Designing a minibinder against a Cerasicoccus lipoprotein-sorting protein

A site built from beta strands and their connecting loops poses a mixed chemical problem. Hydrophobic side chains lie among charges and exposed backbone groups, so a binder must cover nonpolar surface while compensating the polar atoms it takes away from water. Here that site belongs to the outer membrane lipoprotein-sorting protein from Cerasicoccus, and the binder is a helical protein of 85 residues. Every structure and binding effect described here is predicted by computation, not measured.

Target sequence: MKYSLLGLLLACCLLATGFRPVSPEDRARELIQRTEGHFGIREHAELYRYVRATSDGEIYDGHMLIIFRYEKDEVNGVFRLLPDNDNEGVTLISQQLPGKLPALGVYDHNKDTGGPVETEELHQKLGDTDWFFEGIYDDDKNPWTYRNTGSITYRGTSADVIEATYSDKRLKDAVGYDHRRILIRQSDDQPLSSEFYNSEGQLIYVIDLLGSEHFEYQGKEQARTKQLQLIDFDAGSTTVFTRIRSNWNPQLPADIFELDFAPKWDKSTDDMVVSKLLRDQPAN

Starting binder: SKEEVLEKIEELMKRAEASKDPKEILSLAKQVLDIARNSPEIPLDLQKEFAVFYSELQFKLIGNPEFFKEFREAWEELKEKIRNQ

Predicted complex (target, then binder):
Amino acid sequence: MKYSLLGLLLACCLLATGFRPVSPEDRARELIQRTEGHFGIREHAELYRYVRATSDGEIYDGHMLIIFRYEKDEVNGVFRLLPDNDNEGVTLISQQLPGKLPALGVYDHNKDTGGPVETEELHQKLGDTDWFFEGIYDDDKNPWTYRNTGSITYRGTSADVIEATYSDKRLKDAVGYDHRRILIRQSDDQPLSSEFYNSEGQLIYVIDLLGSEHFEYQGKEQARTKQLQLIDFDAGSTTVFTRIRSNWNPQLPADIFELDFAPKWDKSTDDMVVSKLLRDQPAN
Amino acid sequence: SKEEVLEKIEELMKRAEASKDPKEILSLAKQVLDIARNSPEIPLDLQKEFAVFYSELQFKLIGNPEFFKEFREAWEELKEKIRNQ
């Protein structure tokens, strides 16, 4: 089919101005990638305080170390629930390649049990928190089918909306939700909320941004999560995470990111990481 | 109907306000949350506000009489939003 002269001229004008049509799926990929918090950082560690309240009035609280290392196409993470007087802690290690589910290794030091997390276990929670194992995945590397469905005003700010689902039935069944709706603030690409829906269209779980901080790293202003709220509608349980320390270049040993290190994680490992966090400042 | 859902929630709220047992109050608040998320008359963004409200109740309930005033005020605001949909 031949283009008309008008159609050819319009196509040329769009190319000359740099306008390019973007599908809802490609737009979603672009938006998700913008939420990636790399900022040229190869490695970072944070200390979080968490508080969980259950439907029967029990309160759990504690501290968690979160560590990430970015190596080419791989994202490696550590999620360490620190021990206290009555708790020996929990260690989860993740290794994620693009477009694949993370390999997760978990060890519960209270029970001295652990191992690889199977797909059917992704709906389980990390220790005494409301953080599901699937929720540990890096969003820009998840094997979702997703699309941008528009924008809305959310709590006084403009946000782009992404709807995401796993197309693989085994995985979809294992994670316990039908689809997510992800709200991304237009002004700074900060994720504001992730809403989880069952196949009947009911909200079953929410991750909400309660607060963020802005900082400068290598000449760029960045937004980082300060406080998150995780609400499980079915259980009636809520966990709030608050970041209290950061190190943007902790220079930690490579072996702590290996999946089989989870059962080896001990107090000396905790003390090493915590010592790096005594200074709450970005690395240069 | 909208009014039937709102009346059901109001009855649970009155029982919660009358209770001095934190576990009973949490149980009633959970029933409110469950009604809200199962009710097509309540938009999803408002269902999320019920969940946030329930979360705040979980953390602030014990020993705070002023929270019940804030609790009632939050409910009146949500009720008005639902009626104005």

Each candidate is made from the current lead, initially this starting binder.

The first candidate, Y54A + Q58D, is expected to be a far weaker binder. On binder helix 3, Tyr54 and Gln58 both hydrogen-bond to the backbone of target Gly236, and Gln58 also bonds to target Thr238 and the backbone of Ala53 and Thr54. The mutant cannot be placed reliably on the target. Neither new side chain normally donates a hydrogen bond, which may explain the loss, but their effects cannot be separated.

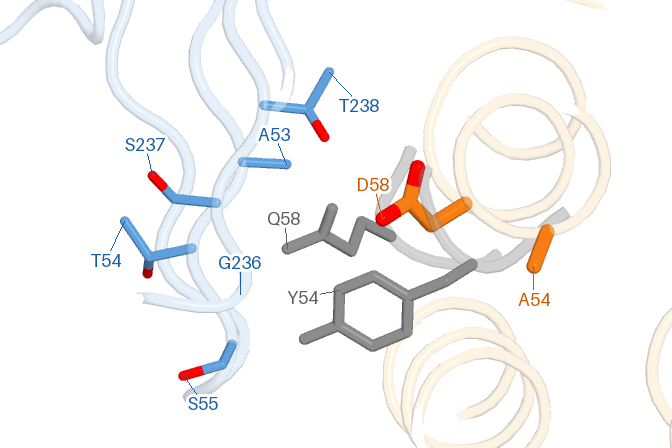
Y54A + Q58D near target Ala53, Thr54, Gly236 and Thr238, with old side chains in gray, new ones in orange and target residues in blue. These views use one predicted model apiece and draw its polar contacts as dashes; some don't hold up in repeat predictions, and the text doesn't count them.

With R37L, predicted affinity is much lower. Arg37, on binder helix 2, forms a salt bridge with target Asp234, hydrogen-bonds to the backbone of target Leu203 and rests against target Phe233. Leucine can supply neither polar interaction, a plausible reason why no dependable binding arrangement emerges.

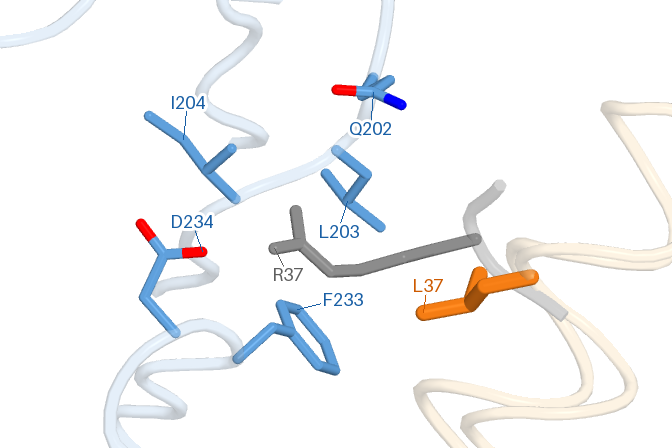
R37L beside target Leu203, Phe233 and Asp234.

Y54H is predicted to diminish binding. The binder's tyrosine both covers target Gly236 and bonds to its backbone, whereas the histidine version has an uncertain placement. Histidine is also aromatic and polar, but may be too short to do both jobs.

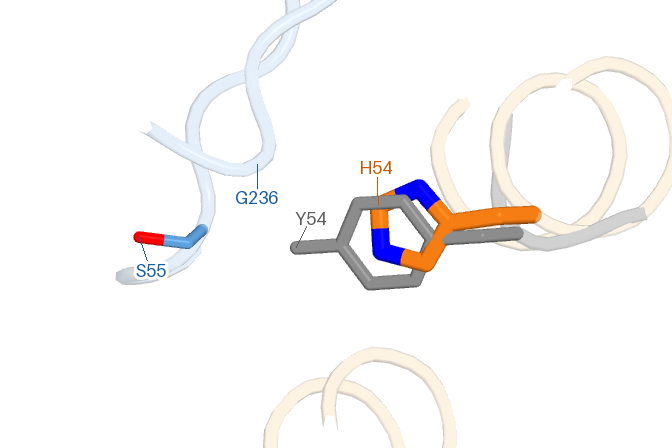
Y54H with target Ser55 and Gly236.

R37Y + L44I gives a far lower predicted affinity. The pair removes binder Arg37's salt bridge and reshapes Leu44, which sits on helix 3 against target Tyr197. No trustworthy complex results. Losing arginine could be enough, given R37L, though the isoleucine may contribute.

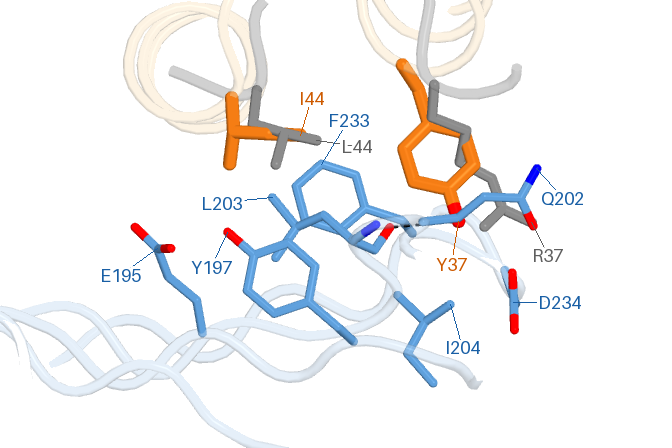
R37Y + L44I among target Tyr197, Leu203, Phe233 and Asp234.

The I62P candidate is expected to be a stronger binder and becomes the current lead. Neither isoleucine nor proline at this binder loop position keeps steady contact with the target. Elsewhere, hydrogen bonds from binder Lys30 to the target Asp234 backbone and from binder Ser55 to target Gln229 disappear, so contacts do not explain the gain. Proline restricts backbone rotation and might stabilize a useful loop shape.

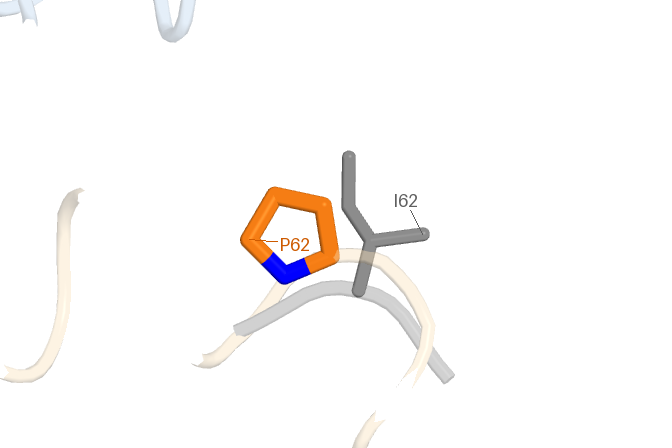
I62P, with no target residue near enough to be drawn.

R37M is predicted to diminish binding sharply. In the current lead, Arg37 still engages target Leu203, Phe233 and Asp234, but with methionine the binder finds no convincing position. Methionine is long and flexible like arginine, which suggests that the charged, hydrogen-bonding tip is what matters.

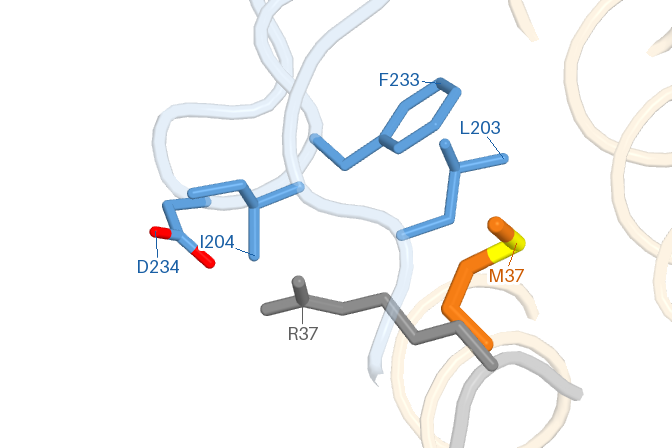
R37M next to target Leu203, Phe233 and Asp234.

For Y54W, predicted affinity is lower. Tryptophan still lies against target Gly236 but loses the backbone hydrogen bond, even as binder Ser55 regains its bond to target Gln229. Taken with histidine, this suggests that the position needs both a ring and a donor placed like tyrosine's hydroxyl.

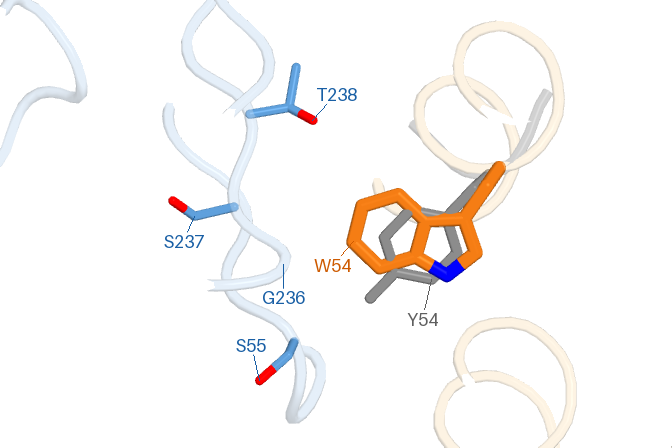
Y54W alongside target Gly236, Ser237 and Thr238.

R37A is expected to make a much weaker binder. A methyl group cannot reproduce arginine's bonds to target Leu203 and Asp234, and the modelled complex is unreliable. Small, branched, flexible and aromatic replacements have now all fared badly, and all lack the positive charge.

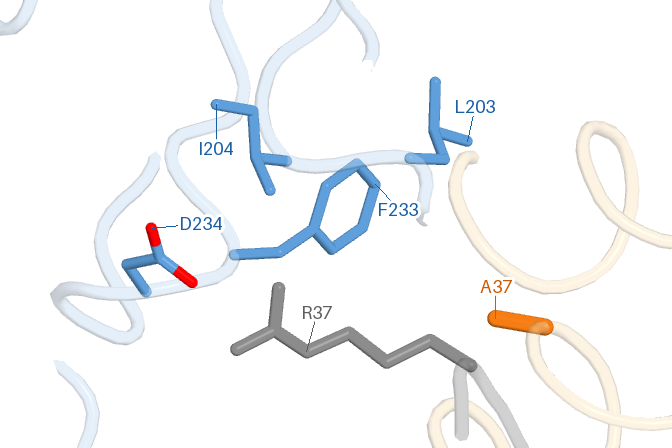
R37A with target Leu203, Phe233 and Asp234.

D34Y lowers predicted affinity. Asp34, on binder helix 2, only grazes target Phe233, and the larger tyrosine finds no lasting contact. Binder Lys30 leaves target Gly236, while binder Ser55 gains contacts with target Gln229 and Ile231. These mixed changes offer no clear explanation.

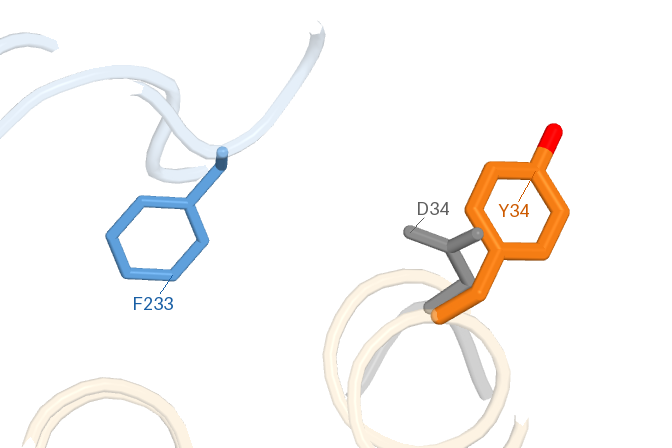
D34Y near target Phe233.

Q47E is predicted to boost binding and joins I62P in the current lead. Gln47, on binder helix 3, merely brushes target Leu203 and Phe233, whereas glutamate settles against Leu203 and hydrogen-bonds to its backbone. A carboxylate is a strong acceptor for a backbone NH, which may account for the gain. The whole binder also shifts: its Ser55 engages target Gln229 and Ile231, and its Trp75 reaches target Phe233. On helix 2, binder Leu33 and Arg37 come off Phe233, and Lys30 comes off target Gly236.

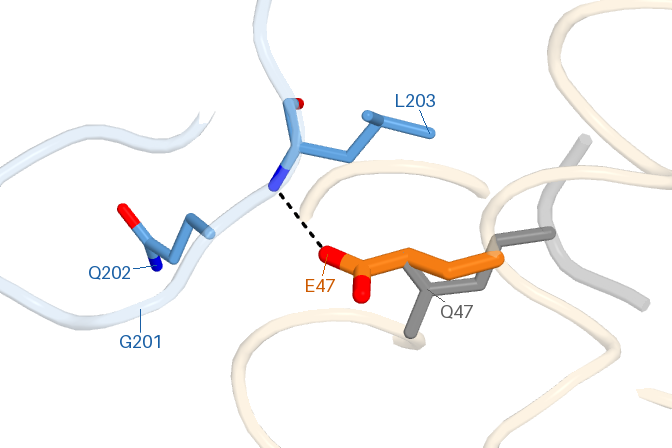
Q47E beside target Gly201, Gln202 and Leu203.

With K48R + F59Y, the candidate is expected to be a far weaker binder. Both positions lie on binder helix 3. Lys48 hydrogen-bonds to target Tyr154 and Ser193 and pairs with the charge of target Glu195, while Phe59 covers a largely nonpolar strand patch that includes target Val51, Ala53, Thr238 and Val240. The mutant has no well-defined placement. Arginine's broader tip may not fit, or tyrosine's hydroxyl may be buried without a partner, but neither is tested alone.

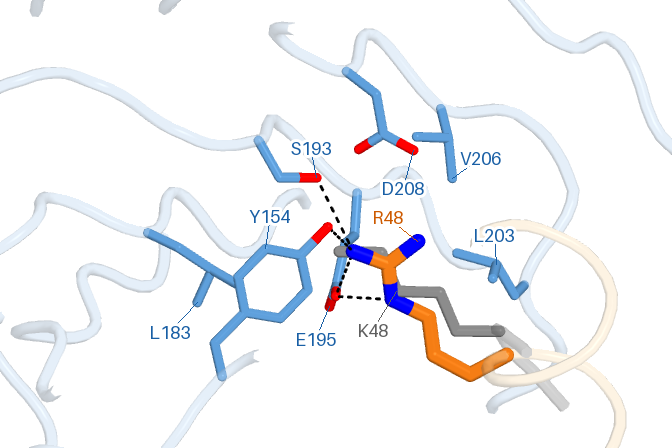
K48R among target Tyr154, Ser193, Glu195 and Asp208.

Predicted affinity is much lower with G63K. Binder Gly63, in the loop, lightly touches target Gly57, while lysine makes no stable contact. The binder moves, recovering some helix 2 contacts but losing the bonds from its Glu47 and Tyr54 to the target backbone, along with Trp75's contact with target Phe233. The loop may need glycine's small size or unusual backbone freedom.

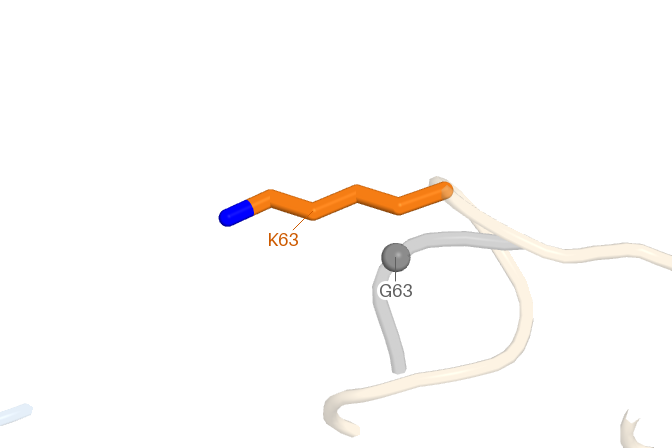
G63K, with the old binder laid onto the new pose and no target residue close enough to be drawn.

F68Y is predicted to diminish binding greatly. Phe68, on binder helix 4, has no persistent target contact, yet adding a hydroxyl leaves the binding arrangement in doubt. Interface contacts cannot explain this, although the hydroxyl might disturb the binder's own packing.

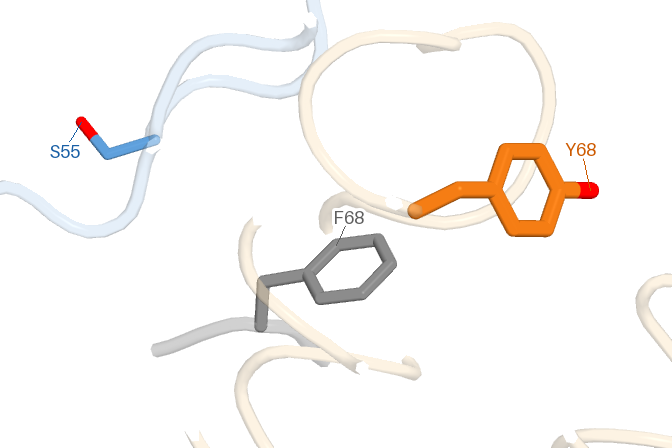
F68Y near target Ser55, with the variant laid onto the earlier design's pose.

W75F + K79Q is expected to give a far stronger binder, and both mutations pass into the current lead. On binder helix 4, Trp75 contacts target Leu203 and Phe233, while the smaller phenylalanine keeps only Phe233. Gln79 preserves lysine's contact with target Gln202 and adds a hydrogen bond to the Leu203 backbone. Binder Arg72 also comes to rest on Phe233. The smaller ring may make room for glutamine's bond, but neither mutation can be credited alone.

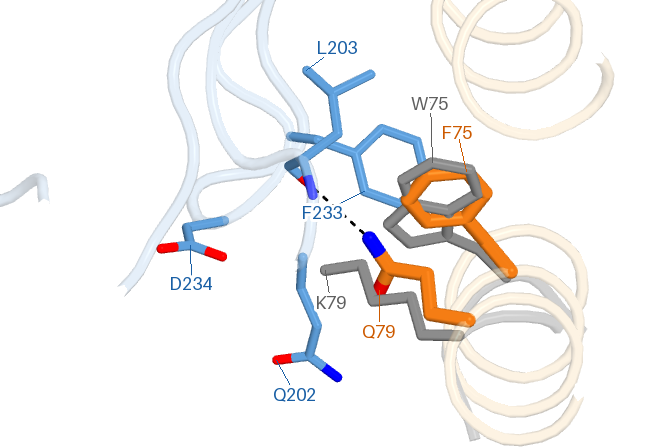
W75F + K79Q with target Gln202, Leu203 and Phe233.

For E47Q + F68T, predicted affinity is far lower. Returning binder position 47 to glutamine gives up the backbone bond to target Leu203, while position 68 has no steady target contact with either side chain. Other contacts reshuffle: binder Ala51 gains target Ile231 and Phe233, for example, and binder Pro65 leaves target Asp56. The earlier Q47E result suggests that the reversal costs something, but threonine may also disrupt the binder's packing.

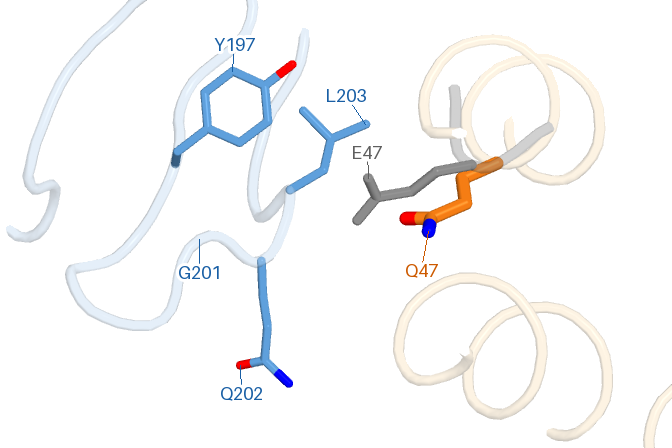
E47Q near target Tyr197, Gln202 and Leu203.

The best design overall carries Q47E + I62P + W75F + K79Q. Its interface is modelled with confidence, and its predicted affinity is far higher than the starting binder's.

Final binder: SKEEVLEKIEELMKRAEASKDPKEILSLAKQVLDIARNSPEIPLDLEKEFAVFYSELQFKLPGNPEFFKEFREAFEELQEKIRNQ

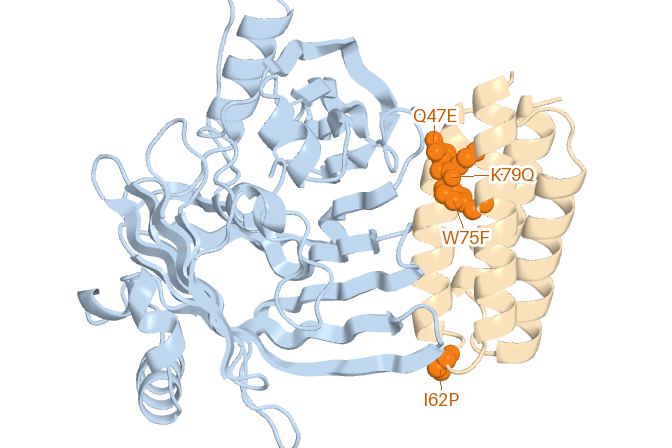
The whole final complex, with the target in pale blue, the binder in pale orange and side chains that differ from the start as orange spheres.

For this target, the predictions favor a binder that hydrogen-bonds to exposed backbone while covering nearby nonpolar surface. On binder helix 3, that means glutamate at 47 for the target Leu203 backbone, and tyrosine at 54 and glutamine at 58 for the target Gly236 backbone. The same helix keeps lysine at 48 in the polar cluster around target Glu195, a small polar serine at 55 by target Gln229, and phenylalanine at 59 over the nonpolar strands. On helix 4, binder Phe71, Arg72 and Phe75 gather around target Phe233, and a neutral amide at 79 bonds to the Leu203 backbone. The binder's loop is best served by proline at 62 and glycine at 63, which in the final design bonds backbone to backbone with target Gly57.

The predictions disfavor histidine or tryptophan at binder position 54, tyrosine at 34 or 68, lysine at 63, and enlarging 48 and 59 together. They also favor keeping Arg37, although all its replacements were tested before the binder shifted, and it is not among the final design's main contacts.